Biochemist: Our target is a 2Fe-2S ferredoxin-type domain-containing protein from an Acidobacteriota bacterium: MHRDVNAVSNLVTFTPLGRTASAHPNETLLDVARRANAPLGASCGGVGICARCRVRVVSGSENLSPPTSIESRIGAARGFAADERMACQAVVRGDCAITTTYW

The starting design is a 94-residue minibinder: GPGNGKLIPLDEEVMRNFFDVVVDPVGESKEERGEYVITLSKFYRRLSESDRKRLTRFIKRKAKESGFSEKRKREILEAYRELVKDIKEYIRNN

In silico complex, binder last:
């Protein structure tokens, strides 16, 4: 009886580092990365102004909260591709996998 | 409350991003403007007073150094002042 109906997994995979962690409610990709010791930049403290937490979503983009208004504005100015997000602005709602250019 | 956290340093990339938000302000709706103000208030309340002044000086200098018309420079500086006013109002009320 305890199949998928009662199981919740918001597993974030950090490729190719080989690290994973499950997101707690309302955690962002940045929060999960910090707990999993996946290195990400965040000189603004995760408030969305620095864009140093830029990641590529390898899979599960539908399981992330939509881009915030400031994320969209700065992302456009910085040339984000369609599969890129600010990790500090993306709340995890289900399984996903992310990467960076420097892992 | 204790939600302010420790002060964070203001670096040049952050100031450039702030300028980019100001130079072509988003605000097609009151809701979008409100989201910007809330997000930026989390950042702004963690700046020292000297860094807030440094940010203002950077915005003024960047507007001058850019190739904008005099009218456009005035619009940018007005937009910056209005944004900071809204941020401060939000901080005061929350």
């Amino acid at each position: 009886m305890h199949r998928d109906v009662n199981a919740v997994s918001n597993l974030v995979t950090f490729t190719p580092l080989g690290r994973t962690a499950s997101a707690h409610p309302n955690e962002t990709l940045l929060d999960v990365a910090r707990r999993a010791n996946a290195p990400l930049g965040a000189s603004c403290g995760g408030v969305g102004i620095c864009a140093r937490c830029r990641v590529r979503v390898v899979s599960g983009s539908e399981n992330l909260s939509p881009p915030t208004s400031i994320e969209s504005r700065i992302g456009a100015a910085r040339g984000f591709a369609a599969d890129e997000r600010m990790a500090c602005q993306a709340v995890v709602r289900g399984d996903c996998a992310i990467t960076t250019t420097y892992w | 409350g204790p939600g302010n956290g420790k002060l964070i340093p203001l670096d040049e990339e952050v100031m450039r991003n702030f300028f980019d938000v100001v130079v072509d302000p988003v605000g097609e709706s009151k809701e979008e403007r409100g989201e910007y103000v809330i997000t930026l208030s989390k950042f702004y309340r963690r700046l020292s007073e000297s860094d807030r002044k440094r940010l203002t000086r950077f915005i003024k200098r960047k507007a001058k150094e850019s190739g904008f018309s005099e009218k456009r420079k005035r619009e940018i500086l007005e937009a910056y002042r209005e944004l900071v006013k809204d941020i401060k109002e939000y901080i005061r009320n929350n």

How does it sit?

Structural biologist: All structures and changes in binding here come from computation, not measurement. The binder lays two helices against the target. Val14 and Val21 in the first, with Tyr36, Thr39, Leu40 and Phe43 in the second, cover a patch around target Val47, Ile49 and Ile70. Binder Asn17 hydrogen-bonds to the backbone of target Ile49 and Cys50. Binder Asp11 and Glu13 form salt bridges with target Arg52, as binder Asp20 does with target Arg78.

Biochemist: Taking that as the baseline, what does D24Q do?

Structural biologist: It is superior by the score and becomes the baseline. In the first helix, Asp24 made a backbone hydrogen bond with target Arg73. Gln24 bonds to that arginine's backbone and also rests against it, while binder Glu28 gains a salt bridge to it. The longer, neutral side chain may fit more closely.

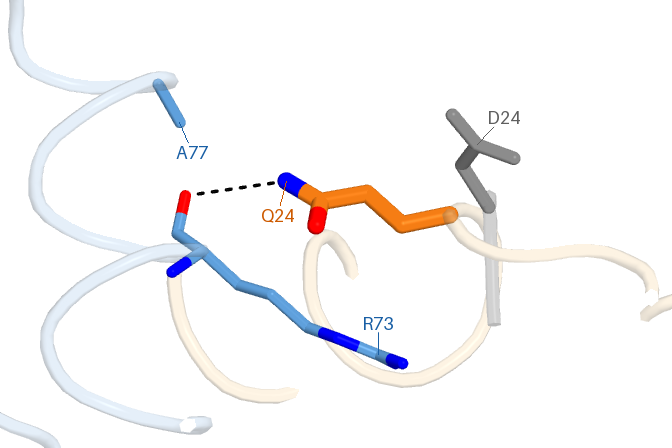
D24Q near target Arg73 and Ala77, with the old side chain gray, the new one orange and target residues blue. Only one of the repeated predictions is pictured each time, with dashes for its possible hydrogen bonds; the description keeps to bonds found in a majority of the models.

Biochemist: And P25L, next door?

Structural biologist: By the score, it is far inferior. Pro25 only grazes target Arg73, and the leucine variant has no reliable placement, so contacts cannot explain the drop.

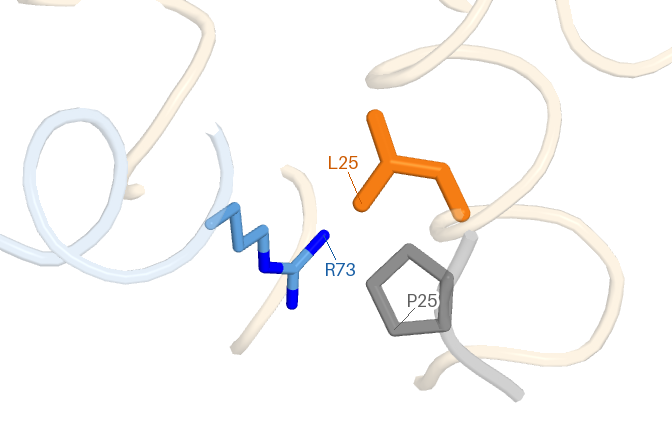
P25L near target Arg73, with the variant laid onto the earlier design's pose.

Biochemist: What about K6E with Q24G?

Structural biologist: The score is about level, so the baseline stays. Binder loop position 6 makes no lasting contact with either side chain, and Gly24 merely brushes target Arg73. The contacts don't explain why losing the glutamine's interactions has so little effect.

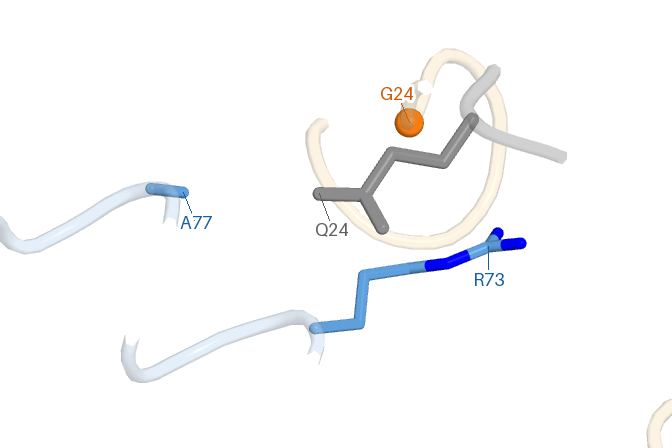
Q24G beside target Arg73 and Ala77.

Biochemist: How do V14F and F18Y fare together?

Structural biologist: The pair is inferior by the score. In the first helix, Val14 touches target Ile49 and Cys50, and binder Phe18 also meets that isoleucine. The variant's position is uncertain. A rigid ring at 14 or a hydroxyl at 18 might fit poorly.

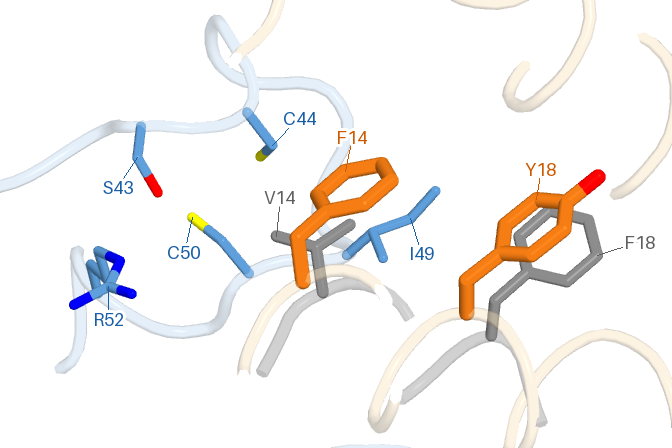
V14F and F18Y with target Ser43, Cys44, Ile49, Cys50 and Arg52.

Biochemist: And P25W with E35N?

Structural biologist: That trial is far inferior by the score. It replaces the proline near target Arg73 and the second-helix glutamate that hydrogen-bonds to target Ser69. No dependable complex emerges, and neither mutation can be singled out.

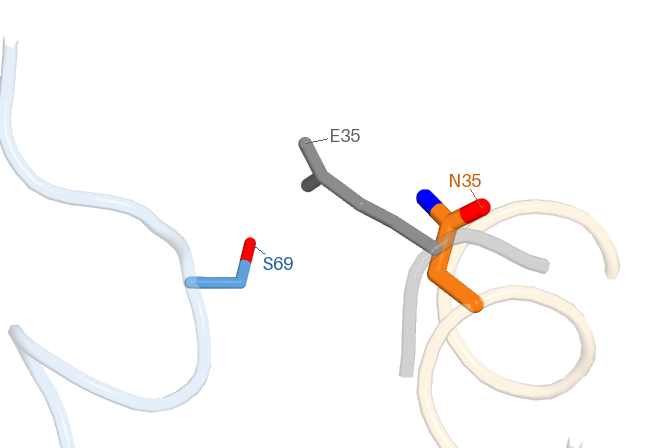
E35N beside target Ser69.

Biochemist: What does P25K give?

Structural biologist: An inferior design by the score. Lys25 finds no stable partner, and binder Glu35 loses its hydrogen bond to target Ser69. A positive charge may be unwelcome near target Arg73, though that cannot account for the leucine result.

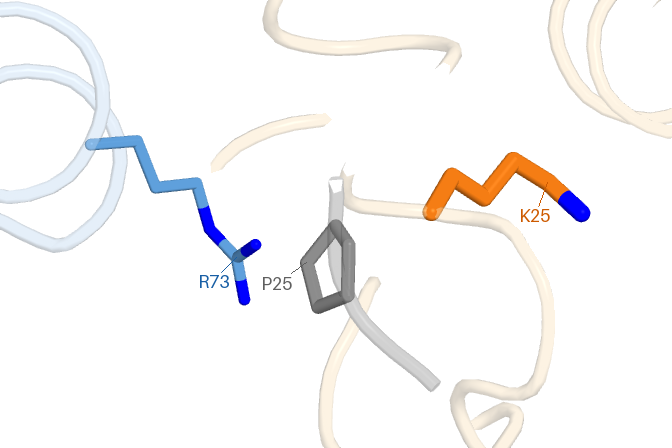
P25K near target Arg73.

Biochemist: What happens with V14M and Y36D?

Structural biologist: This pair is far superior by the score, and both enter the baseline. Met14 keeps valine's contacts with target Ile49 and Cys50 and extends to Ser43 and Cys44. Binder Tyr36 lay against target Ser69, Ile70 and Arg73, hydrogen-bonding to the arginine. Asp36 still touches the isoleucine, but hydrogen-bonds to the serine and forms a salt bridge with the arginine. Binder Glu32 gains contact with that serine, while binder Glu28 and Glu35 lose their polar links. Both reach and charge pairing could contribute.

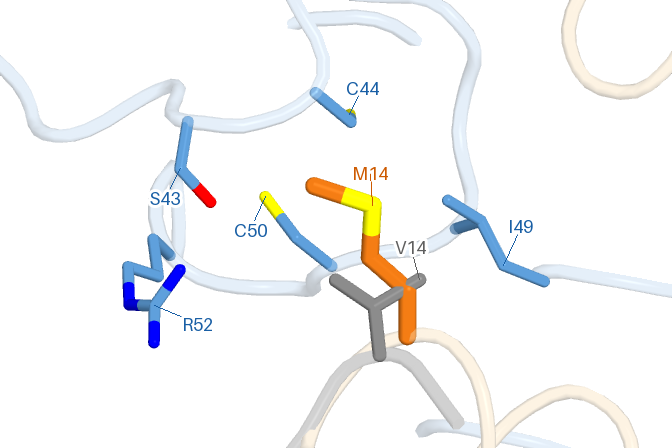
V14M with target Ser43, Cys44, Ile49, Cys50 and Arg52.

Biochemist: How about F43Y?

Structural biologist: It is far inferior by the score. Either ring sits against target Val47 and Ile49 from the second helix. Elsewhere, binder Glu28 regains its salt bridge and binder Glu13 loses packing against target Arg52. Those shifts hardly explain so large a drop, but placing a hydroxyl against a greasy surface might.

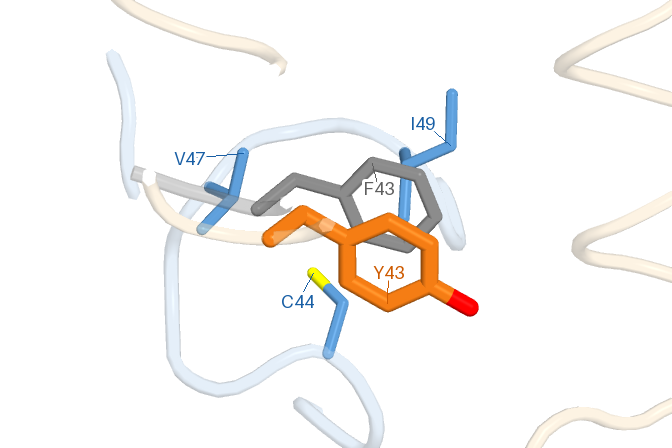
F43Y with target Cys44, Val47 and Ile49.

Biochemist: And E13H with D36Y?

Structural biologist: By the score, the combination is inferior. His13, in the first helix, touches target Cys50 and Arg52 but lacks glutamate's salt bridge, and binder Asp11 loses its bridge too. Binder Tyr36 leans on target Ser69 and Ile70 without aspartate's polar bonds. The lost charge pairs probably outweigh new contacts from binder Arg16 and Glu35.

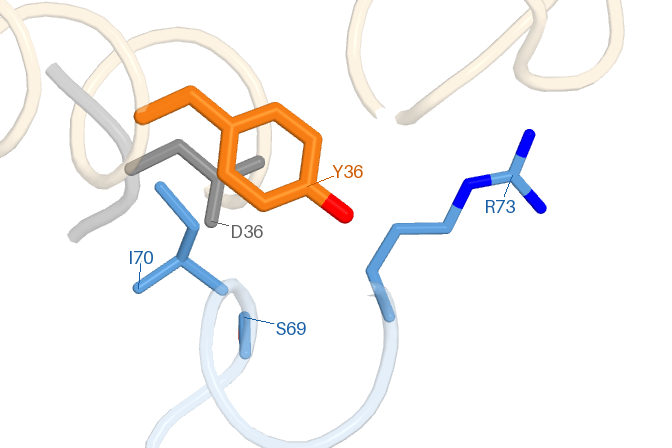
D36Y with target Ser69, Ile70 and Arg73.

Biochemist: What does D11Y do?

Structural biologist: It leaves the design far inferior by the score. Asp11, in the loop before the first helix, pairs with target Arg52. Tyrosine cannot supply that charge, a plausible cause, although the variant cannot be placed reliably.

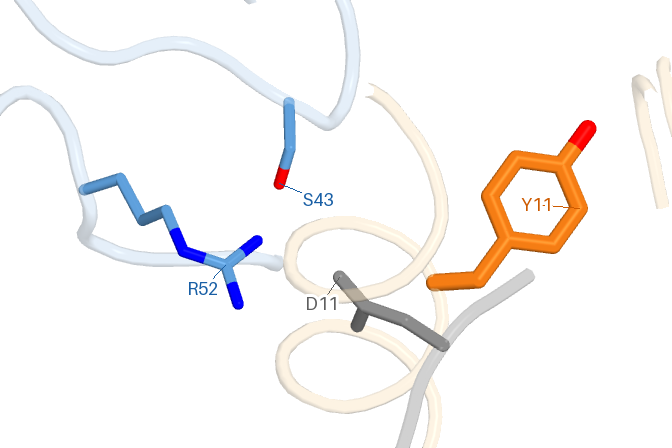
D11Y near target Ser43 and Arg52, with the variant laid onto the earlier design's pose.

Biochemist: And D11P together with L40D?

Structural biologist: Also far inferior by the score, with no trustworthy arrangement to inspect. Proline removes the same charge, while aspartate replaces a second-helix leucine resting on target Ile70. Either losing a salt bridge or burying an acid could be responsible.

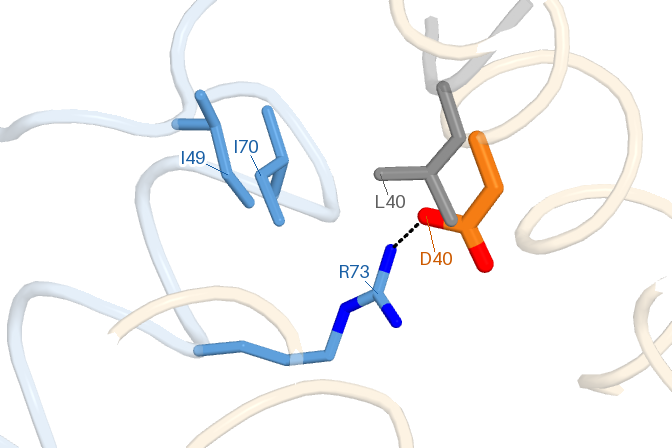
L40D with target Ile49, Ile70 and Arg73.

Biochemist: What about E35D?

Structural biologist: The score is essentially unchanged, and Glu35 stays. In this baseline neither acid holds a steady contact with the target, which may be why length matters little.

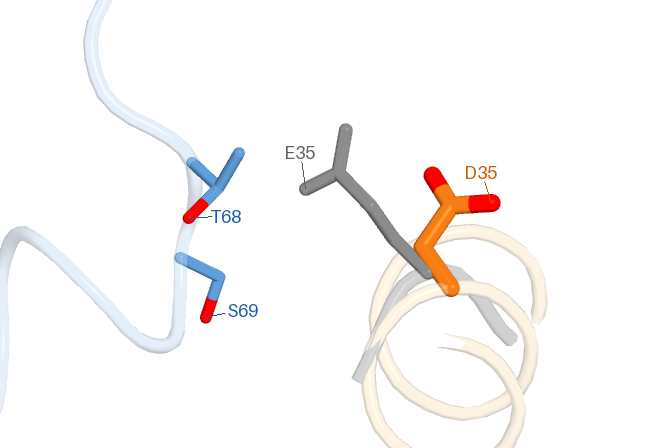
E35D near target Thr68 and Ser69.

Biochemist: How do N17W and T39F turn out?

Structural biologist: Together they are far inferior by the score. Binder Asn17 bonds to the backbone of target Ile49 and Cys50, and binder Thr39 touches target Ile70. Large rings could disrupt those bonds or crowd the interface, but the variant yields no convincing complex to check.

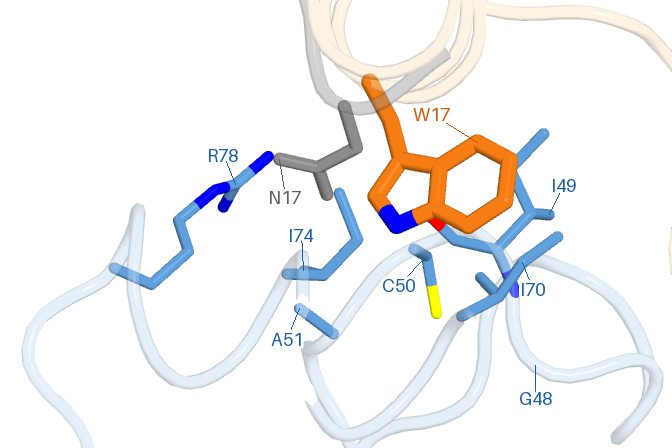
N17W among target residues including Ile49, Cys50, Ile74 and Arg78.

Biochemist: What does P25L do on the current baseline?

Structural biologist: Here it is superior by the score and is carried forward. Pro25 had no persistent contact, whereas Leu25 lies against target Arg73. Binder Val21 trades a backbone hydrogen bond for packing against that arginine, and binder Glu28 pairs with it again. Binder Ile8 also reaches target Val47, while binder Glu32 leaves target Ser69. This mutation was far inferior before Met14 and Asp36 arrived, so context matters. Perhaps Asp36 holds the arginine where leucine can meet it.

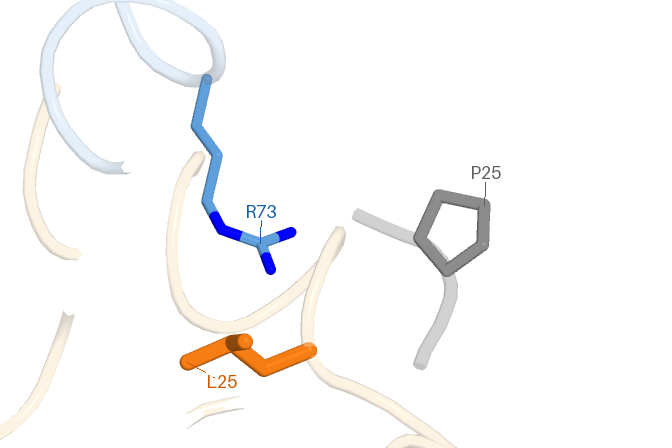
P25L beside target Arg73, with the old binder laid onto the new pose.

Biochemist: And M14V?

Structural biologist: Returning to valine is inferior by the score. It keeps target Ile49 and Cys50 but no longer reaches Ser43 and Cys44, and nearby packing shifts. This trial isolates binder position 14, suggesting that methionine's long, flexible chain helps in its own right.

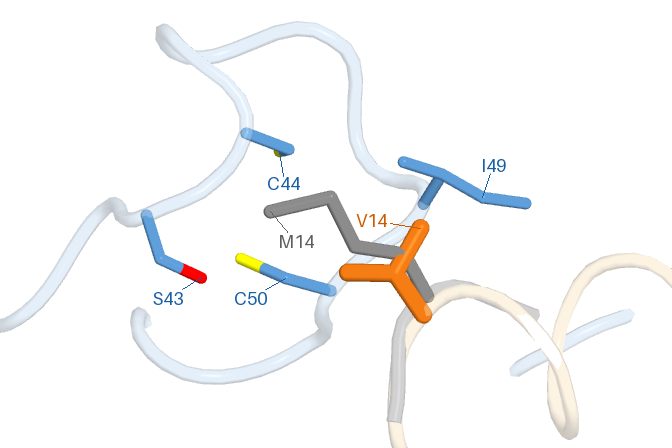
M14V with target Ser43, Cys44, Ile49 and Cys50.

Biochemist: What about D36Q?

Structural biologist: By the score, glutamine is far inferior. It still hydrogen-bonds to target Ser69 and touches Ile70 and Arg73, but loses the salt bridge to the arginine and the bond to the isoleucine's backbone. Binder Leu25 loses the arginine too. Aspartate's charge and short reach appear to organize this region.

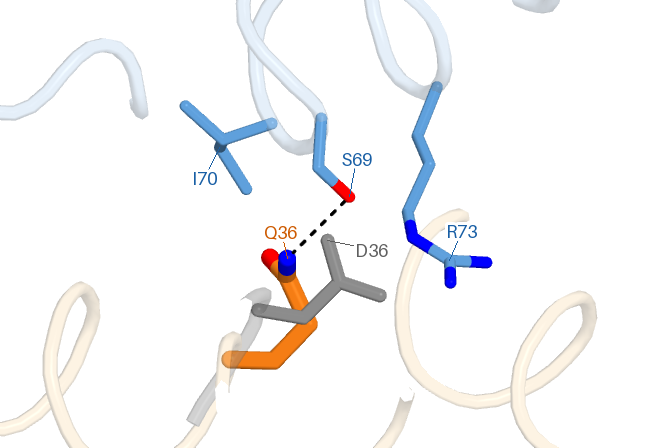
D36Q with target Ser69, Ile70 and Arg73.

Biochemist: Which design stands best overall?

Structural biologist: The one carrying V14M, D24Q, P25L and Y36D. It is far superior to the start by the score, with a confidently predicted interface: GPGNGKLIPLDEEMMRNFFDVVVQLVGESKEERGEDVITLSKFYRRLSESDRKRLTRFIKRKAKESGFSEKRKREILEAYRELVKDIKEYIRNN

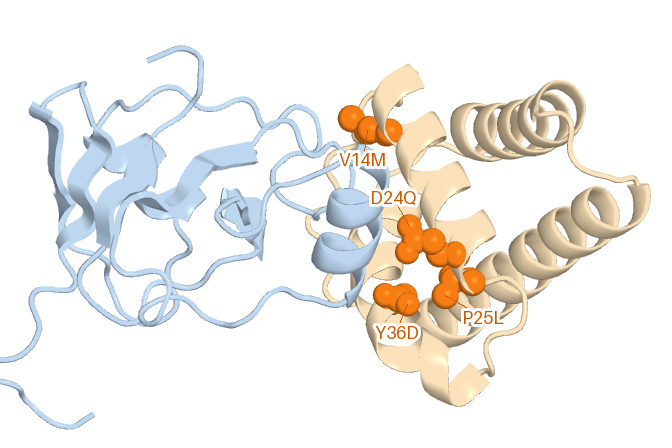
The final complex, with the target pale blue, the binder pale orange and side chains that differ from the start as orange spheres.

Biochemist: So what does this target want from a binder?

Structural biologist: The predictions favor a hydrophobic center bordered by acids facing the target's arginines. Binder Met14 stretches across the target's loops, while binder Phe18, Val21, Leu40 and Phe43 cover the patch around target Val47, Ile49 and Ile70. A small amide at binder position 17 satisfies the target's backbone.

Around that center, they favor binder Asp11 and Glu13 facing target Arg52, binder Asp20 facing target Arg78, and binder Asp36 facing target Arg73. Leucine at binder position 25 is favored only in the background containing Met14 and Asp36, while positions 6, 24 and 35 appear to tolerate some change.

They disfavor a hydroxyl on the ring at 43 and loss of the acid at 11 or 36. Less certainly, since those mutations came in pairs, they argue against bulky rings at 14, 17 or 39 and an acid at 40.